The target is the tRNA threonylcarbamoyladenosine biosynthesis protein TsaE from Betaproteobacteria.

Target sequence: MASIVESDRDFELFLPDETATLEFATDFARALSPPCAIALHGELGAGKTTFVRGILRALGVDGVIKSPTYALVESYDTDIGEIHHLDAYRIESEDDFEARGGHEYFDGASVQLVEWPERIESFMPFDLHVRFVFERDGRRVFVARKGT

Starting minibinder, 76 residues: PPRFVRVSPRPGAEADDGDGENPDAPELVRILRLVLKRAAEEGRDVRVPRPTFEEFLRFYGPDAIRRLLLRATFEN

Predicted complex (target, then binder):
């Protein structure tokens, strides 16, 4: 597992604090172009939601931004069109995802930012994978076009 | 052969306006350019597998790293 993830990575960097995570998110957002499905990997508290907030802020979204863990999806109109923030933590199967209308958000025209993508990646496609890992004094982020 | 490139700020380098964007580059490579540009400004390193680095140079040219005020060190 680890060797496959390492061989498929396209770049990595160290993020010493939340400001660095938000700056990385800003740079990411500036190059982002729909359609794009983005898998956000990492343990609870590793930086996924901060990264989502940074992207959405850079693209003109105001207000409270939280993971939609129970609702599955929170959608935003942004400077580059619709962005669907999904949290797949509670998804148990493809049938469960379908029953909750999840497939509709992967519409070939918008951006998906998906936390806990491991729950759906066996049946939903992703274009980019961003993985946050705890490190001493911060986080390391890995970006890849291929999955883990 | 080295599998990774550490891209880091170039010591003593004079300011440069950097490279222009290439809209024909893949999205991942365009993201990498912006990350590298900030890394130069912030004094941070970025680690890039060799194939991705070679792809970056293919779209932005062999001098792109130098123009961003960075240097490349090849690692295993």
């Amino acid at each position: 597992m680890a060797s496959i993830v390492e061989s498929d990575r396209d770049f990595e960097l160290f993020l010493p604090d939340e400001t660095a995570t938000l700056e990385f998110a800003t740079d990411f957002a500036r190059a982002l172009s729909p359609p794009c499905a983005i898998a956000l990997h990492g343990e609870l508290g590793a930086g996924k939601t901060t990264f989502v907030r940074g992207i959405l802020r850079a693209l003109g979204v105001d207000g409270v931004i939280k993971s939609p863990t129970y609702a599955l999806v929170e959608s935003y109109d942004t400077d580059i069109g619709e962005i669907h923030h999904l949290d797949a933590y509670r998804i148990e199967s493809e049938d469960d995802f379908e029953a909750r209308g999840g497939h509709e958000y992967f519409d070939g025209a918008s951006v998906q930012l998906v936390e806990w993508p491991e729950r759906i990646e066996s049946f939903m496609p992703f274009d980019l994978h961003v993985r946050f890992v705890f490190e001493r004094d911060g986080r390391r982020v890995f970006v890849a076009r291929k999955g883990t | 052969p080295p599998r990774f490139v550490r891209v880091s700020p170039r010591p003593g380098a004079e300011a440069d306006d950097g490279d222009g964007e290439n809209p024909d580059a893949p999205e991942l490579v365009r993201i990498l350019r912006l990350v590298l540009k900030r890394a130069a400004e912030e004094g941070r390193d970025v680690r890039v597998p060799r194939p991705t680095f070679e792809e970056f140079l293919r779209f932005y040219g062999p001098d792109a790293i130098r123009r961003l005020l960075l240097r490349a060190t090849f690692e295993n």

All structures and outcomes described here come from computation, and none is an experimental measurement.

Round 1 makes the replacement F53→Y in the binder, and the result is predicted to be on par with the starting design. Position 53 lies in helix 2 and has no persistent contact with the target as either residue, so the added hydroxyl appears to find no partner there. The starting design remains the incumbent, the best design so far, on which each round builds.

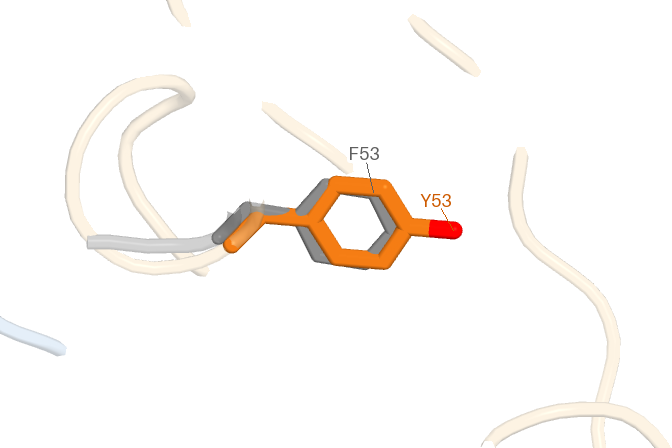
F53→Y, with no target residue near enough to draw; close-ups show the old side chain in gray, the new one in orange and any target residues in blue. These views use one predicted model apiece and draw its polar contacts as dashes; some don't hold up in repeat predictions, and the text doesn't count them.

In round 2, with V48→F in strand 2, predicted binding stays about where it was. Valine and phenylalanine both rest against target F11, so the larger ring reaches no new partner. Elsewhere, binder T52 loses a hydrogen bond to target D10. Either hydrophobic side chain seems adequate at position 48, and the incumbent keeps valine.

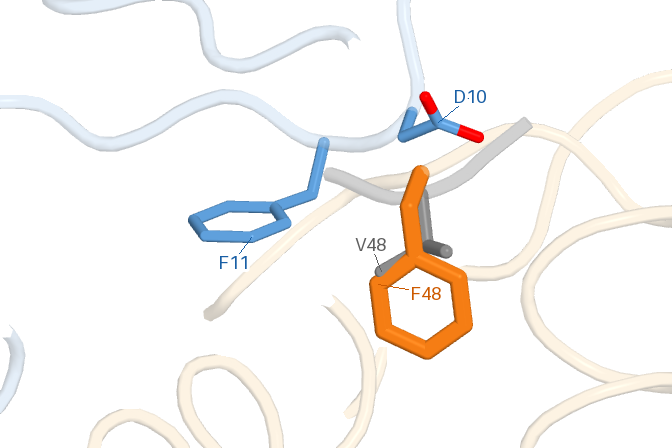
V48→F beside target D10 and F11.

The E27→F + V35→F variant of round 3 loses a great deal of predicted affinity. Both positions are in helix 1. F27 gives up the glutamate's hydrogen bond to the backbone of target S33, retains target L32 and adds target F28, A31, C36 and L128. F35 adds target L13 to the valine's partners, F11 and F24. Although the binder also gains contacts with target D8 and F11, its R47 loses the backbone hydrogen bond to target E12, its R44 the salt bridge to target E23, and its L28 the contact with target D10. The rings may shift the binder at the expense of these interactions, but neither can be blamed individually. Both are discarded.

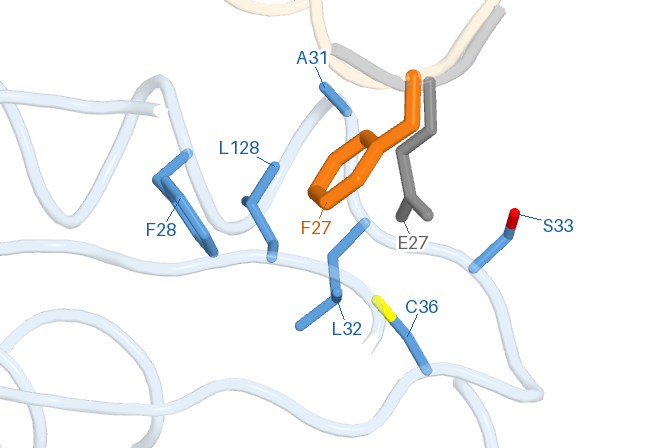
E27→F among target F28, A31, L32, S33, C36 and L128.

Following E27→M in round 4, the modelled complex is more stable. Glutamate touches target L32 and hydrogen bonds to the backbone of S33, whereas methionine lies against target L32, S33 and C36. A flexible, uncharged side chain plausibly suits this largely nonpolar patch, enough to outweigh losing that hydrogen bond and the contact between binder L28 and target V143. This variant becomes the incumbent.

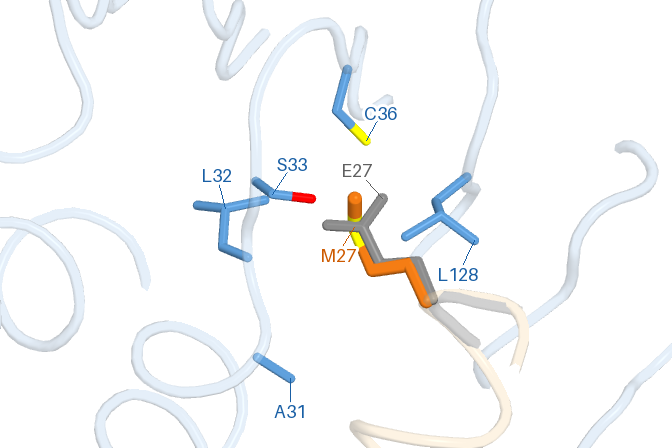
E27→M with target A31, L32, S33, C36 and L128.

Round 5 introduces E42→F + V46→T, giving what is predicted to be a far poorer binder than the incumbent. E42, in helix 1, sits near the like charge of target E23, while V46, in strand 2, only grazes target E12. The variant cannot be placed reliably on the target, so there are no new contacts to explain the loss or apportion it between the replacements. Neither is kept.

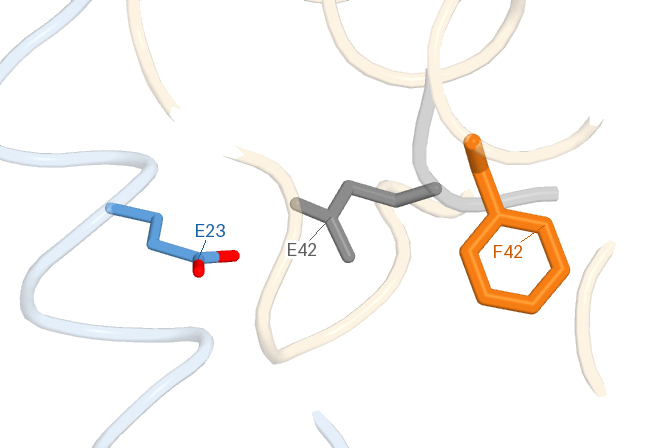
E42→F near target E23.

With T52→V in round 6, computed binding is essentially unchanged. This helix 2 threonine contacts target D10 and hydrogen bonds to its backbone. Valine, similar in shape but without the hydroxyl, preserves only the packing, which suggests that the hydrogen bond contributes little on balance. T52 stays.

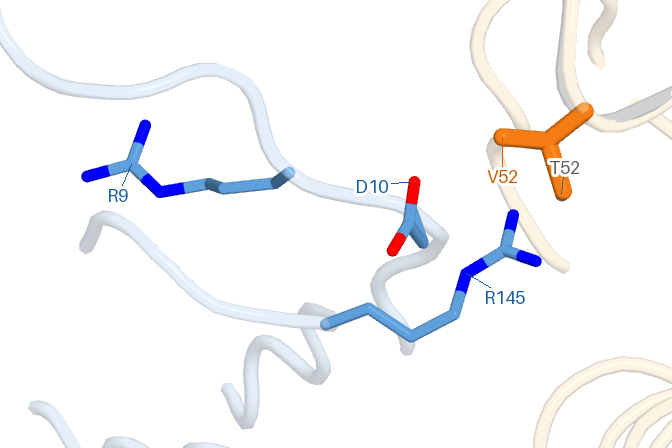
T52→V with target R9, D10 and R145.

The L32→S variant of the binder, in round 7, suffers a large drop in predicted affinity. The leucine extends from helix 1 onto target F11, which the short, polar serine scarcely reaches. Binder L28 also loses touch with target A144, and new contacts from binder M27 to target L128 and from binder V35 to target L13 do not compensate. The likely cause is the loss of hydrophobic cover over the F11 ring. Leucine is retained.

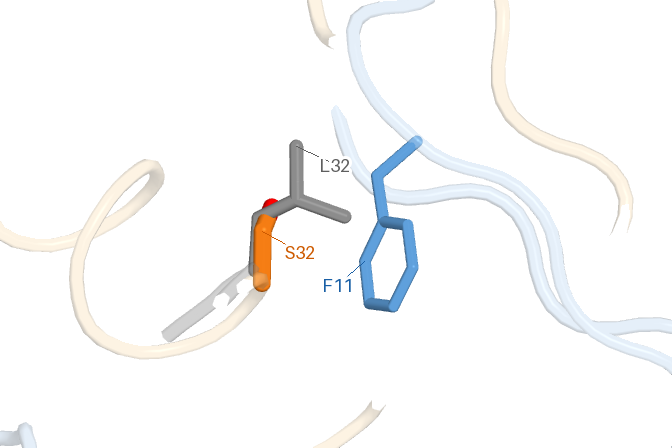
Binder L32→S beside target F11.

After E42→R in round 8, the complex is predicted to be more stable. The replacement reverses a charge on helix 1, turning a probable repulsion from target E23 into a salt bridge, which is the simplest explanation for the gain. Binder V35 also picks up target L13, while binder L28 loses target A144 and binder T52 its hydrogen bond to the backbone of target D10. The new incumbent carries M27 and R42.

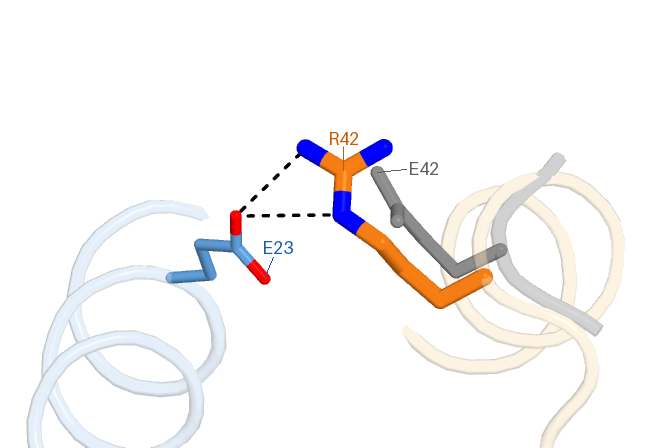
E42→R near target E23.

Round 9 applies the reversion M27→E, which is expected to bind less well than the incumbent. Glutamate still touches target L32 and forms hydrogen bonds with S33, and binder L28 regains target V143, but the methionine's packing against target S33 and C36 is gone. As in round 4, nonpolar contact seems worth more than hydrogen bonding in this background. M27 is retained.

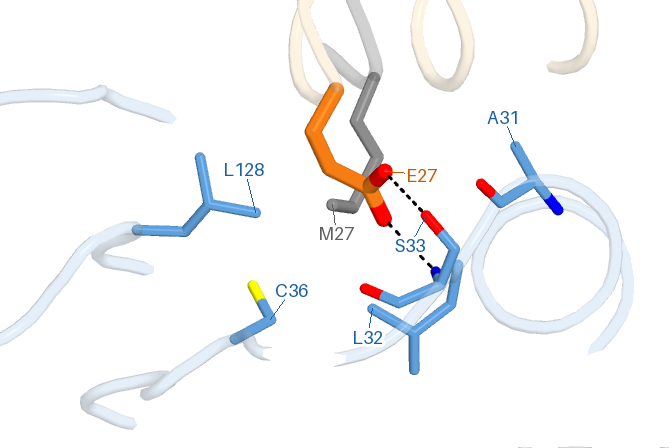
M27→E with target A31, L32, S33, C36 and L128.

In round 10, predicted binding goes down with L28→N + V35→W, both in helix 1. L28 spans target D10, F11, L128 and R145, whereas asparagine only hydrogen bonds to D10 and touches R145. Tryptophan keeps the valine's contacts with target L13 and F24 but exchanges F11 for L15. In strand 2, binder V46 also leaves target F11, and binder R47 loses its packing and backbone hydrogen bond with target E12. Uncovering F11 and loosening the strand could account for the decline, although the two replacements cannot be separated. The incumbent stands.

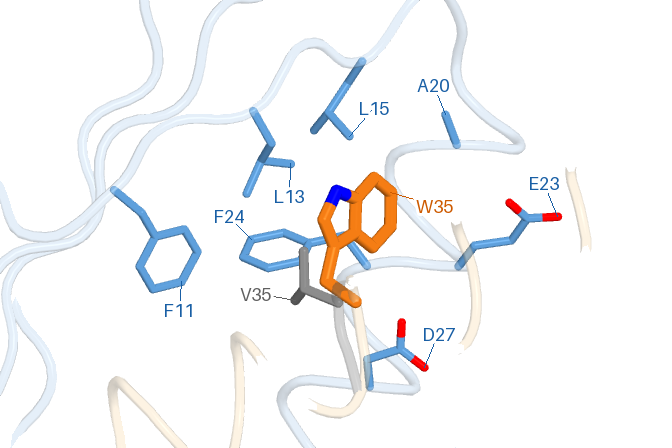
V35→W among target F11, L13, L15, A20, E23, F24 and D27.

The F4→D variant of round 11 roughly keeps its predicted affinity. In strand 1, phenylalanine makes only glancing contact with target E6, while aspartate forms a salt bridge with target R9. The salt bridge between binder R47 and target E12 disappears at the same time, so one ion pair may simply offset the other. The replacement is not carried forward.

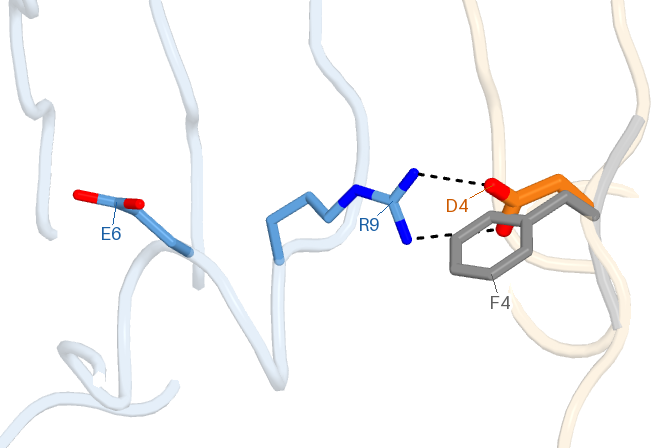
F4→D with target E6 and R9.

Following V46→N in round 12, the complex is computed to be far less stable. In the incumbent, this strand 2 valine lies against target F11. The variant yields no dependable binding arrangement, so contacts cannot show what changes. Asparagine is polar and less inclined than valine to form a strand, and either property could matter. Round 5 also put a more polar residue here with a similar result, though alongside a second replacement. V46 stays.

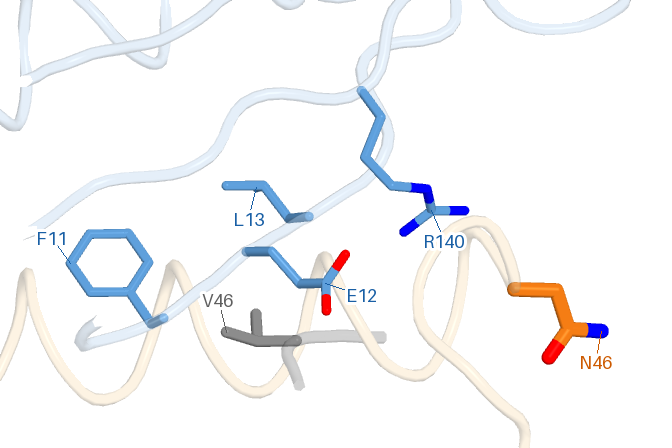
V46→N, with the variant superposed on the earlier design's pose, near target F11, E12, L13 and R140.

Round 13 makes the loop replacement R44→Q, and the prediction is a poorer binder than the incumbent. Arginine leans on target P16 and forms a salt bridge with E23, whereas the shorter, neutral glutamine merely brushes target F14 and P16. Binder V46 also loses target F11, although binder T52 recovers its hydrogen bond to the backbone of target D10. The loop's positive charge or reach appears useful even with binder R42 already paired to target E23, and R44 is kept.

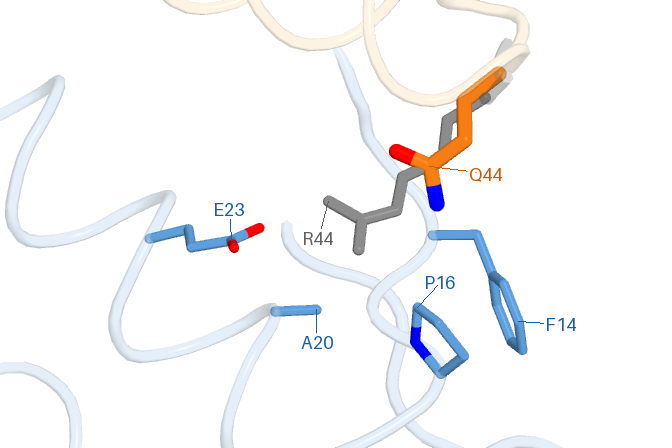
R44→Q with target F14, P16, A20 and E23.

With P49→A + L69→G in round 14, predicted binding goes up. P49, in strand 2, touches target R9 and D10 but has no amide hydrogen to donate. Alanine has one, and it makes a backbone-to-backbone hydrogen bond with D10 while still packing against it. Binder V48 also gains contact with target F11. Position 69, in a loop, has no lasting target contact before or after. Extended strand pairing is a plausible explanation, but neither replacement is tested alone, and an indirect effect of the glycine remains possible. Both enter the incumbent.

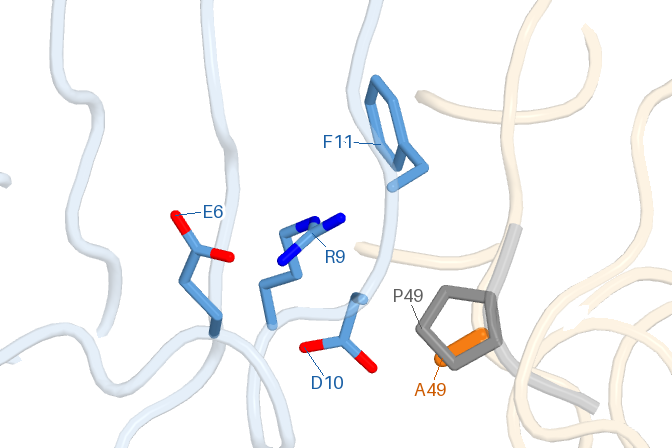
P49→A with target E6, R9, D10 and F11.

The M27→E variant, made again in round 15 on this new incumbent, has about the same predicted affinity. Once more, methionine's contacts with target L32, S33 and C36 give way to contact with L32 and a hydrogen bond to the S33 backbone. These local changes do not explain the difference from round 9, and the value of methionine may depend on the rest of the design. The incumbent keeps M27.

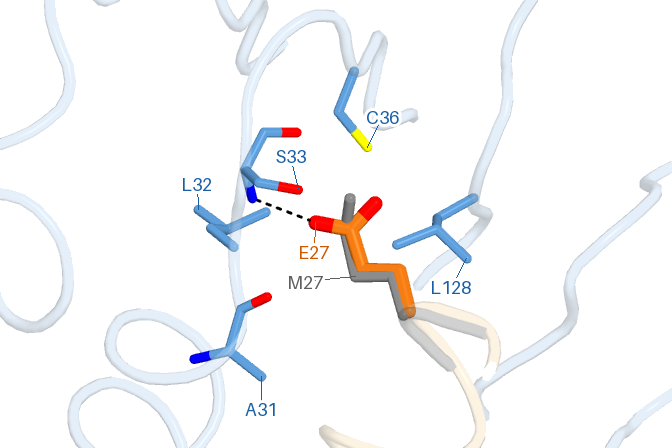
M27→E beside target A31, L32, S33, C36 and L128.

After L34→R in round 16, the modelled complex is about equally stable. Both side chains extend from helix 1 to lie against target D27 and R30. The aliphatic part of arginine can probably stand in for leucine, while its charge makes no salt bridge with D27. L34 remains.

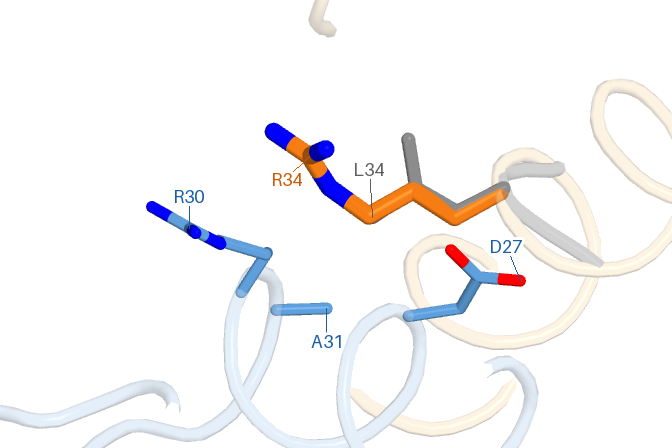
L34→R with target D27, R30 and A31.

Round 17 places R42→K in helix 1, and the variant is expected to bind on a par with the incumbent. Lysine preserves the salt bridge with target E23, which suggests that the positive charge matters more here than the group that bears it. R42 is retained.

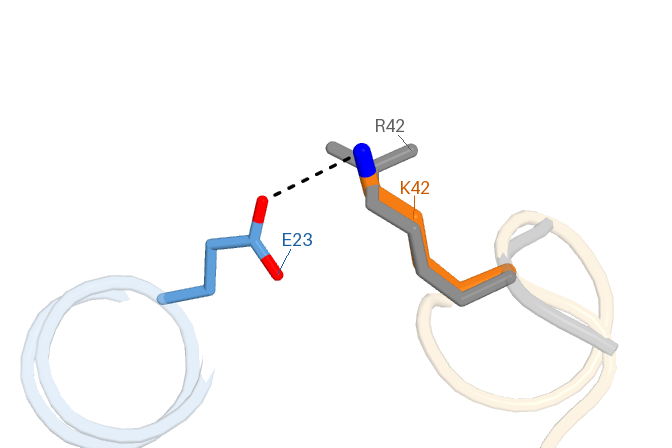
R42→K near target E23.

The best design overall is that of round 14, which carries E27→M + E42→R + P49→A + L69→G. It is predicted to bind far better than the starting design, and its interface is modelled with confidence.

Final sequence: PPRFVRVSPRPGAEADDGDGENPDAPMLVRILRLVLKRAAERGRDVRVARPTFEEFLRFYGPDAIRRLGLRATFEN

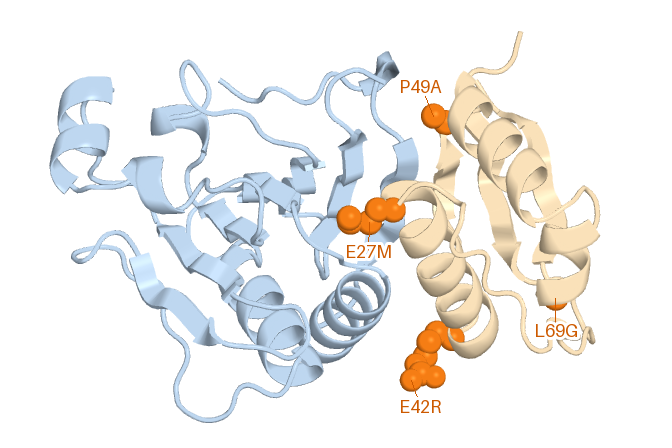
The whole final complex, with the target in pale blue, the binder in pale orange and side chains that differ from the start as orange spheres.

The predictions favor a binder that surrounds target F11 with hydrophobic side chains, supplied here by L28, I31, L32 and V35 of helix 1 and by V46 and V48 of strand 2. That strand also pairs with the target backbone, through R47 to target E12 and A49 to target D10. The latter bond is absent with proline at position 49, although the benefit of alanine is seen only together with L69→G.

Around this core, the predictions favor complementary charges: arginine or lysine at binder position 42 and arginine at 44, both facing target E23. The model also pairs binder R38, R47 and E55 with target D27, E12 and R145, respectively, though these positions are never varied. Methionine at binder position 27 suits the patch around target L32 and C36, but its advantage over glutamate is no longer evident in the final background. Binder positions 4, 34, 48, 52 and 53 tolerate the replacements tried without gaining from them.

The changes to avoid are polar residues at binder positions 32 and 46, a negative charge at 42, and loss of the arginine at 44. Large aromatics at position 35 also call for caution: each is tried only with a second helix 1 replacement, but both such variants lose the backbone hydrogen bond to target E12 and are predicted to bind more weakly.